Target, a DUF6088 family protein from Pseudomonas: MLLGAFIFYIAAVETRFGARKLAPEMIIRSLANVQSELIVATGASVSNKWGLTTQVPVRYVFLTTGRSRVLQVGKTTVSIRHAPRWLMALGATGAGDAIRALDWLGKASVGDAVSKLHKLLPESEWRALVSAHRSLPAWMAKAICARSNCT

Starting minibinder: QKKEEIETLMDQMFVEFALLMQEAKESGDEKMAEKLEELFKEFIREVKKGGSPKAIFKLLKKLYNTIKDDEELFELGLDLMSNMKKFFYRLLQ

Computed backbone of the complex, before any changes:
């Protein structure tokens, strides 16, 4: 059990001077570990983190394979929302985050987004994404396979 | 429905415990932080067993006695103690 290490991260986050955004994320990550539950960032959050969008994501929303629920973290409201199995299939990995980002960005942006993802993902994560193509929506699989041989 | 409410209550207590331990660590009171960490570990063990009303009530009393003399920790712990009380009553039913 790594609870102590995660608690130290939480302790660093509740400062009055601007670290509040990190507190909810670290607490939810700790909750996920303790519960052995898959809880990950939204596609919007990942897209923003990786420079795939300039839009500011809705804060304090997370995705899970478990049930939807709302929690209070200090003064902050956090939403944990159920997501379909295919969106979560690769788990808390770079390839999994890529799928969630592509889903959020949508069809119109998929070509440009996939091009950027191919450059930013480690090769092993890119290959995991390509290998998962059959479980993805057709428009997403088509865009991924345009950049790599899918068999 | 009651299962979902109990699970959310458990998640909420986890969050509130984490915040309380954070405050103890930031205040520099390492002994308090250690006491709270031990209570949290005990709480997790009891919840994973399904929780007994007796054990949860005992944990609530231990928490109260641990923080009652520290004004800031006590104020921060009010929600946690309230939720532990709710959890205790849910386990009785």
């Amino acid at each position: 059990m790594l609870l102590g290490a995660f608690i130290f991260y939480i302790a660093a986050v509740e400062t009055r001077f601007g670290a509040r955004k990190l507190a909810p994320e670290m607490i939810i990550r700790s909750l996920a570990n303790v519960q052995s539950e898959l809880i990950v960032a939204t596609g919007a959050s990942v897209s923003n983190k990786w420079g795939l969008t300039t839009q500011v994501p809705v804060r304090y929303v997370f995705l899970t394979t478990g049930r939807s629920r709302v929690l209070q973290v200090g003064k902050t409201t956090v939403s944990i929302r159920h997501a379909p199995r295919w969106l979560m299939a690769l788990g808390a990995t770079g390839a999994g985050d890529a799928i969630r980002a592509l889903d959020w960005l949508g069809k119109a942006s998929v070509g440009d987004a996939v091009s950027k993802l191919h450059k930013l993902l480690p090769e092993s994560e890119w290959r995991a994404l390509v290998s998962a193509h059959r479980s993805l929506p057709a428009w997403m699989a088509k865009a991924i396979c345009a950049r790599s041989n899918c068999t | 429905q009651k299962k979902e409410e109990i699970e959310t209550l458990m998640d909420q207590m986890f969050v509130e415990f984490a915040l309380l331990m954070q405050e103890a660590k930031e205040s520099g009171d390492e002994k308090m932080a250690e006491k709270l960490e031990e209570l949290f570990k005990e709480f997790i063990r009891e919840v994973k067993k399904g929780g007994s009303p007796k054990a949860i009530f005992k944990l609530l009393k231990k928490l109260y006695n641990t923080i009652k003399d520290d004004e800031e920790l006590f104020e921060l712990g009010l929600d946690l103690m309230s939720n532990m009380k709710k959890f205790f009553y849910r386990l009785l039913q």

No binder here has been made or tested; all structures and effects on binding are predictions.

## Design 1

Q: With the starting binder as the reference, what does E7→V/F14→G/M21→Q/E26→K do?

A: It is predicted to be highly damaging, leaving no reliable pose. Valine cannot keep binder E7's salt bridge to target R67, and glycine removes the ring lying against target S30, L31 and V34. Binder M21 originally packs against target I7, while binder E26 only grazes the target. No one substitution can be blamed.

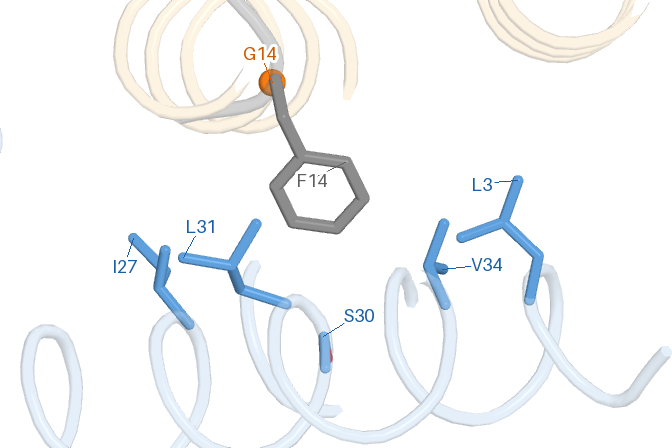
F14→G on the reference pose near target S30, L31 and V34, with the old side chain gray, the new orange and target residues blue. Here and below, any dashes link polar atoms that lie close in one sampled model; the discussion ignores those that don't recur across predictions.

## Design 2

Q: What about E7→I alone?

A: The predicted damage is severe. The salt bridge to target R67 is no longer possible, and no dependable pose emerges. A branched, hydrophobic side chain may be a poor neighbor for that arginine.

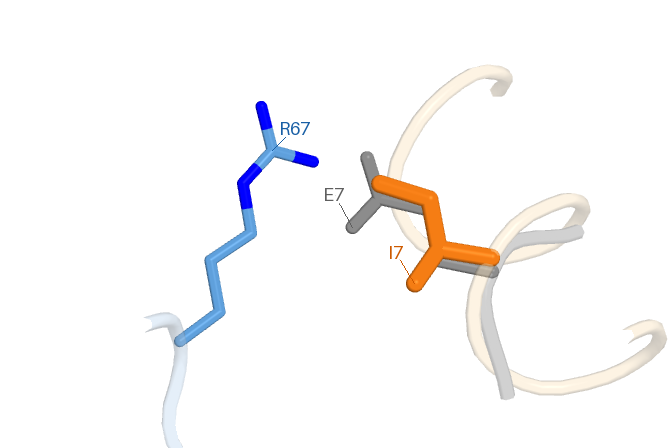
E7→I beside target R67.

## Design 3

Q: How does Q12→Y fare?

A: It is predicted to be very damaging. Binder Q12, in helix 1, rests against target Q72 and hydrogen-bonds to its backbone. With tyrosine the binder cannot be placed reliably, perhaps because the rigid ring cannot reproduce the amide's bond to this strand.

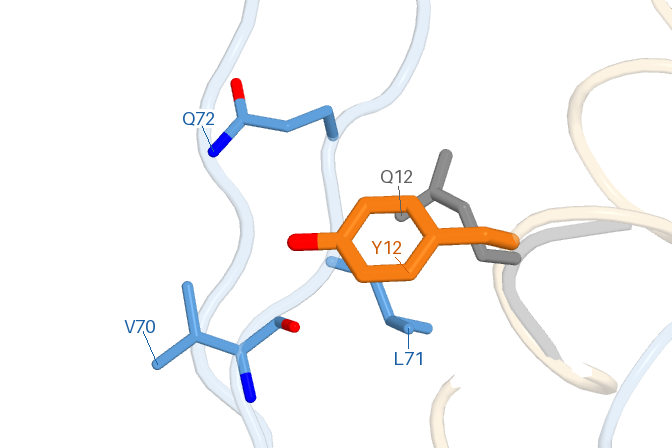
Q12→Y on the reference pose near target V70, L71 and Q72.

## Design 4

Q: What follows from E4→Y/V15→L/F40→E/K48→S?

A: The set is predicted to be damaging, and the binder docks differently. Tyrosine keeps position 4's contacts with target R67, and leucine extends position 15's reach from target I27 and V73 to L22, L31 and L71. In binder helix 2, however, position 40 loses target I7 and position 48 its faint touch on target V34. More packing at one position need not improve the whole.

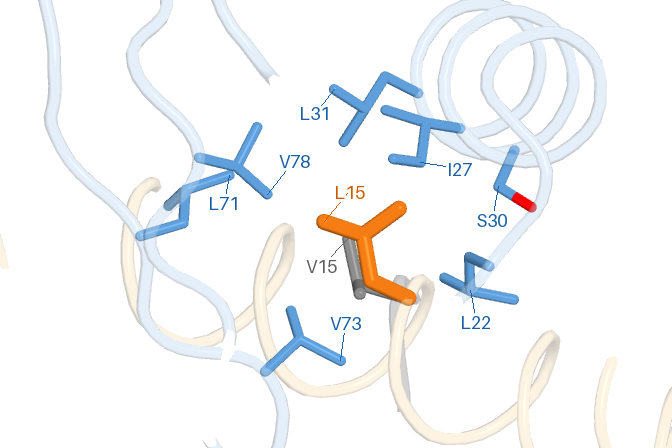
V15→L, with the old binder laid onto the new pose, among target L22, I27, L31, L71 and V73.

## Design 5

Q: What is the effect of E4→K/E7→K/D11→I/I44→L?

A: Heavy damage is predicted, with no credible pose. Two binder acids near target R67 turn positive, plausibly repelling it. Isoleucine cannot replace binder D11's salt bridges to target R67 and R69 or its hydrogen bond to target Q35. Binder I44, which meets target V34, also changes, so the causes are entangled.

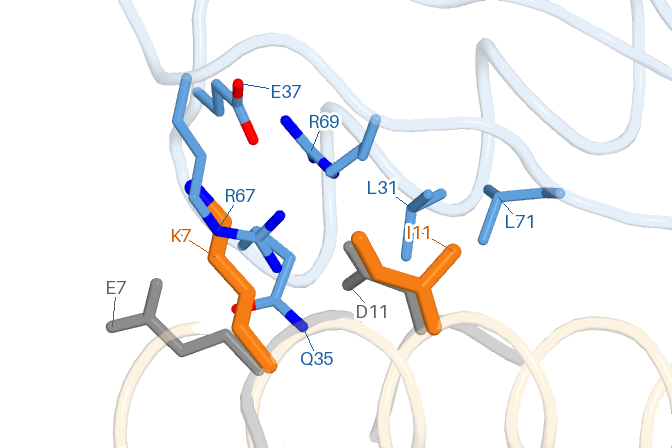
D11→I/E7→K on the reference pose near target L31, Q35, R67 and R69.

## Design 6

Q: What happens with F14→Y?

A: This is predicted to be advantageous and becomes the reference. The ring keeps target L31 and V34 but leaves S30 as the pose shifts. Binder A18 now meets target I27 and binder E23 pairs with target R20, while binder M21 and K25 lose target I7 and F8. The added hydroxyl may favor this new seating, though it shows no hydrogen bond to the target.

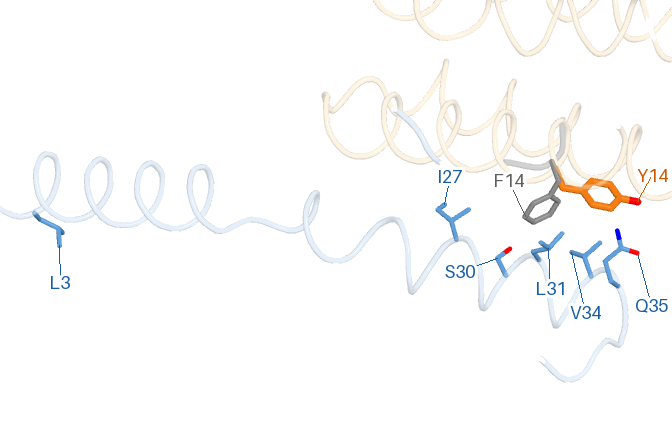
F14→Y beside target S30, L31, V34 and Q35.

## Design 7

Q: How does Q12→N compare with the reference?

A: It is predicted to be strongly damaging, and the pose becomes uncertain. Asparagine keeps the amide but is one carbon shorter, so it probably cannot reach the backbone of target Q72.

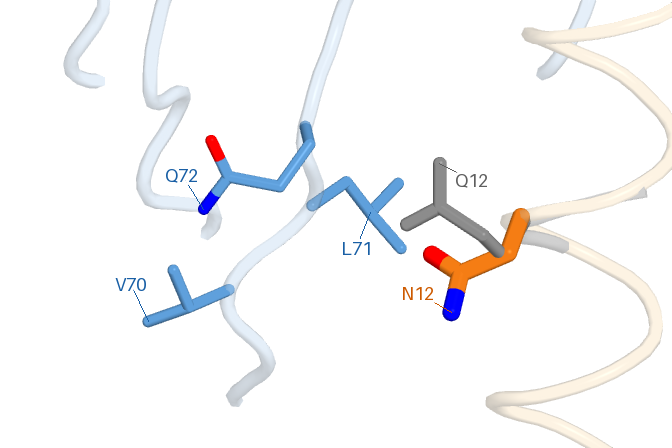
Q12→N on the reference pose near target L71 and Q72.

## Design 8

Q: And E26→N?

A: The prediction is again very damaging. Binder E26 only brushes target A19 and R20; asparagine still brushes R20, in a shifted pose. Losing a negative charge near arginine could matter, but such faint contacts do not explain so large an effect.

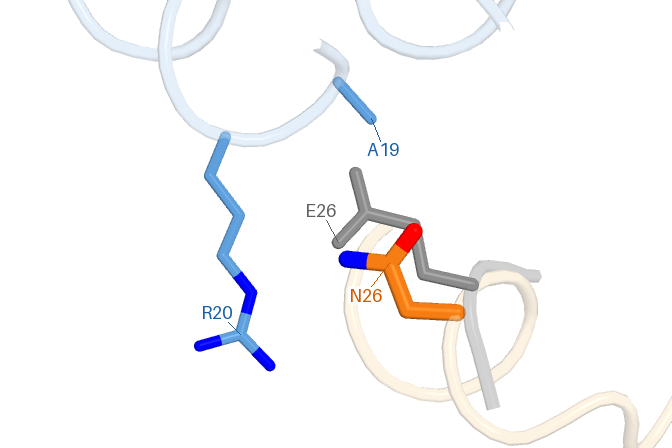
E26→N, with the old binder laid onto the new pose, near target A19 and R20.

## Design 9

Q: What comes of E7→G/D11→Y/Y14→F/L19→T?

A: Together they are predicted to be severely damaging, with no trustworthy pose. The binder gives up both acids that pair with target R67, reverts position 14, and puts a smaller, polar residue where L19 meets target I27. Losing binder D11's polar network is a plausible cause, but is not isolated.

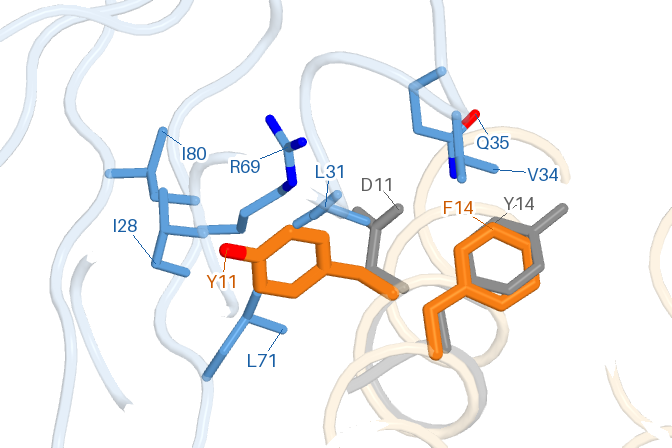
D11→Y/Y14→F on the reference pose near target L31, V34, Q35 and R69.

## Design 10

Q: What does M21→I/Q22→H/E37→S change?

A: The trio is predicted to be advantageous and is carried forward as the reference. Binder Q22 only skims the target, whereas histidine packs against target M26; positions 21 and 37 lack lasting contacts before and after. Binder V15 gains target L31, binder F40 gains target V34, and binder K48 hydrogen-bonds to that valine's backbone, though binder E4 loosens from target R67. The flat histidine ring may suit methionine, but the credit belongs to the set.

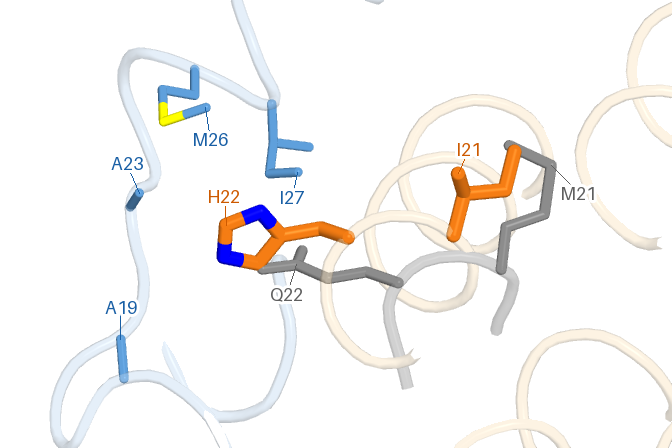
Q22→H/M21→I near target A19, A23, M26 and I27.

## Design 11

Q: How does the binder respond to E7→Y/A18→Q/E23→Q/E26→H?

A: The combination is predicted to be highly damaging, and no clear pose survives. Tyrosine cannot form binder E7's salt bridge to target R67, and polar glutamine replaces the alanine against target I27. Binder E23 and E26 touch only lightly, though removing three acids may matter near the target's arginines.

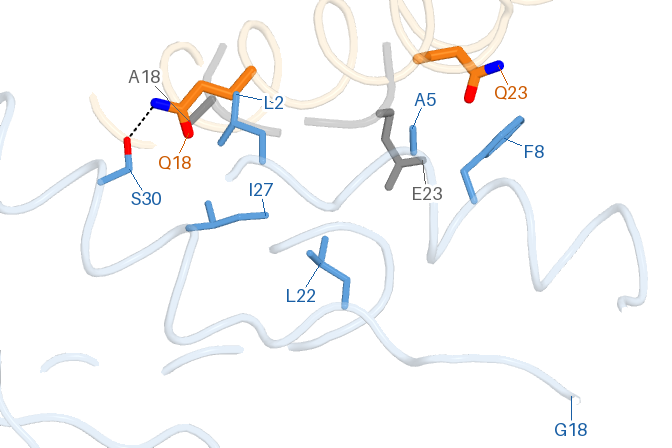
A18→Q/E23→Q near target L22, I27 and S30.

## Design 12

Q: What does A18→I do by itself?

A: It is predicted to be tolerated, with essentially no change, so the reference stays. Isoleucine keeps target I27 and adds S30 and L31. Meanwhile binder D11 loses target L31, binder V15 loses target I27, and binder K48 loses its hydrogen bond. The gains and losses appear to cancel.

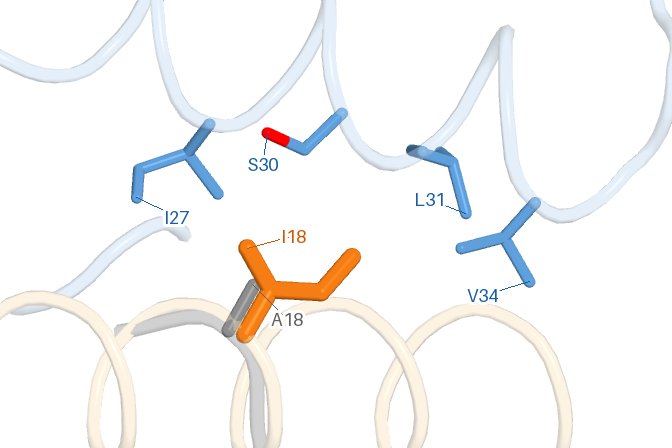
A18→I among target I27, S30, L31 and V34.

## Design 13

Q: Where does E4→Y/A18→P/E23→R lead?

A: Major damage is predicted, without a convincing pose. Binder E4 and E23 make only glancing contacts, with target R67 and F17. Proline may kink helix 1 where it meets target I27, although the other substitutions could contribute.

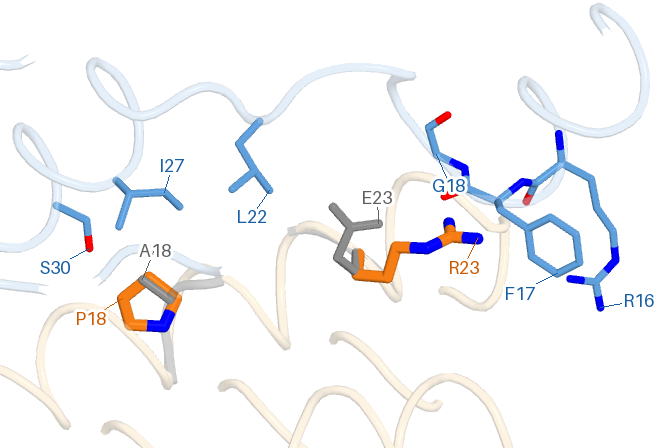
A18→P/E23→R on the reference pose near target R16, F17 and I27.

## Design 14

Q: What results from K3→E/E4→D/E7→G/M10→K?

A: This design is predicted to be advantageous and becomes the reference. Glycine drops the salt bridge to target R67 but keeps position 7's backbone hydrogen bond to it. Position 4 still grazes that arginine, positions 3 and 10 have no lasting contacts, and binder E72 loses its salt bridge to target R16. These contacts do not explain the gain, but they show that position 7's salt bridge is dispensable in this setting.

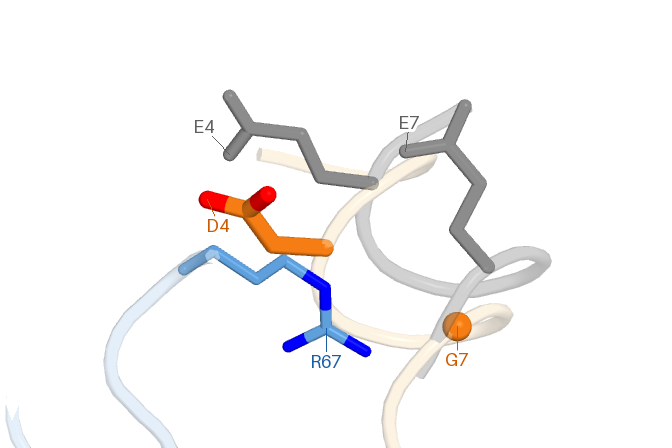
E7→G/E4→D beside target R67.

## Design 15

Q: What about D4→L/G7→A/D11→T/E72→Q?

A: It is predicted to be very damaging, leaving the pose unresolved. Threonine cannot supply binder D11's salt bridges to target R67 and R69, and leucine removes another nearby acid. Alanine adds a methyl where the binder backbone bonds to target R67, while binder E72 has no stable contact to lose. The lost charge is a likely but unproven cause.

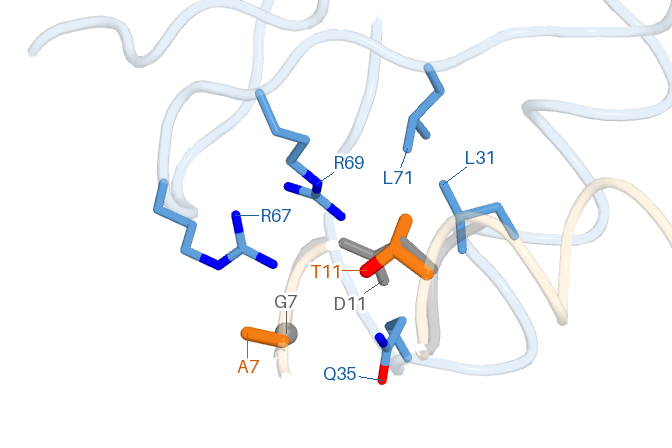
D11→T/G7→A on the reference pose near target Q35, R67 and R69.

## Design 16

Q: How does Q12→A/K48→Q/E72→L turn out?

A: Severe damage is predicted, and the binder finds no reliable placement. Alanine has no amide to offer the backbone of target Q72, which fits the earlier results at position 12. Binder K48's bond to target V34 is also at stake, while position 72 makes no steady contact in the reference.

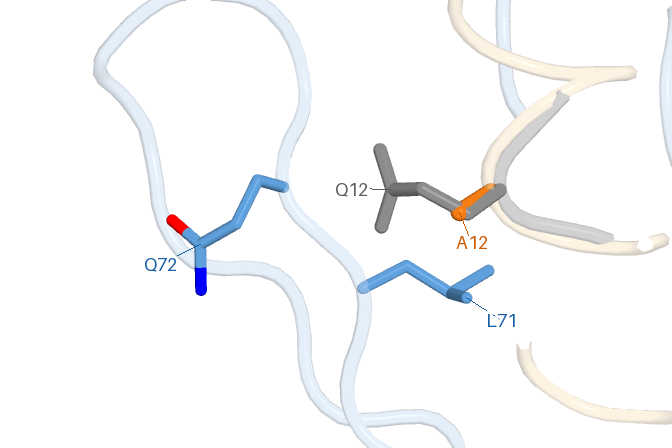
Q12→A on the reference pose near target L71 and Q72.

## Design 17

Q: What is the outcome of V15→W/A18→G/E26→L?

A: The set is predicted to be strongly damaging, with no dependable pose. Tryptophan may be too large for valine's place among target I27, L31 and V73. Glycine removes the methyl against target I27, and leucine cannot keep the salt bridge that binder E26 now makes with target R20.

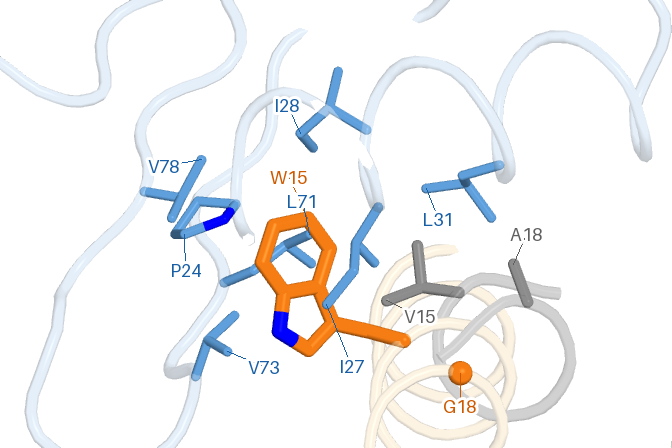
V15→W/A18→G near target I27, L31, L71 and V73.

## Design 18

Q: What does V15→I/R45→K/E71→K bring?

A: It is predicted to be damaging, so the reference stands. Isoleucine adds target L71 to valine's contacts; binder positions 45 and 71 make no lasting contact either way. The pose shifts: binder L19 gains target V73, but binder H22 and F40 lose target M26 and V34. Extra bulk at position 15 may displace the helix, though it is never tried alone.

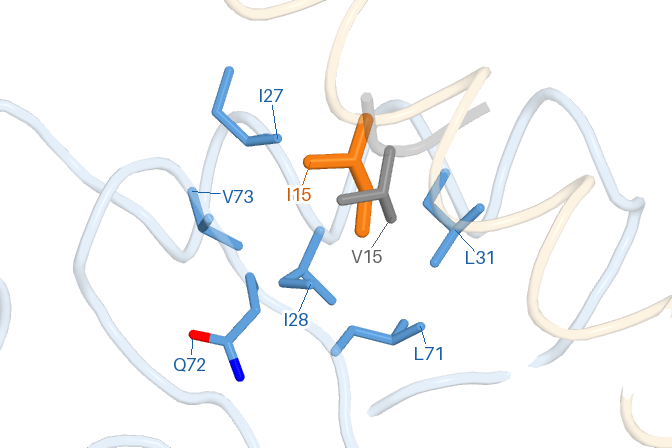
V15→I among target I27, L31, L71 and V73.

## What the target wants

The best overall is design 14, which also carries the substitutions of designs 6 and 10. It is predicted to be far better than the start, with a confidently modelled interface.

Final sequence: QKEDEIGTLKDQMYVEFALLIHEAKESGDEKMAEKLSELFKEFIREVKKGGSPKAIFKLLKKLYNTIKDDEELFELGLDLMSNMKKFFYRLLQ

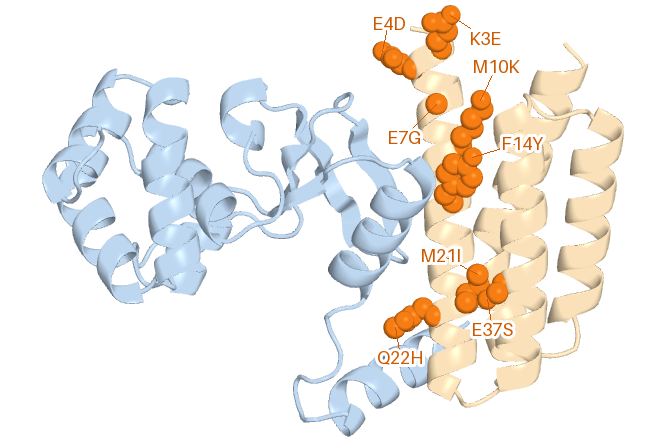
The final complex, with the target pale blue, the binder pale orange and side chains that differ from the start as orange spheres.

The predictions favor an interface carried by binder helix 1. Its polar anchors are aspartate at 11, facing target Q35, R67 and R69, and glutamine at 12, reaching the backbone of target Q72. Binder T8 and the backbone of G7 also hydrogen-bond to target R67, and an acid at 26 pairs with target R20.

For packing, they favor tyrosine at 14 against target L31, V34 and Q35, and compact valine at 15 among target I27, L31 and V73. Alanine or isoleucine at 18 and leucine at 19 cover target I27, with histidine at 22 against target M26 and I27. From binder helix 2, F40, I44 and K48 gather around target V34.

Single substitutions argue against isoleucine at 7, tyrosine or asparagine at 12, and asparagine at 26. Combined ones suggest, less certainly, avoiding loss of the acid at 11, larger side chains at 15, and glycine or proline at the packing positions of helix 1.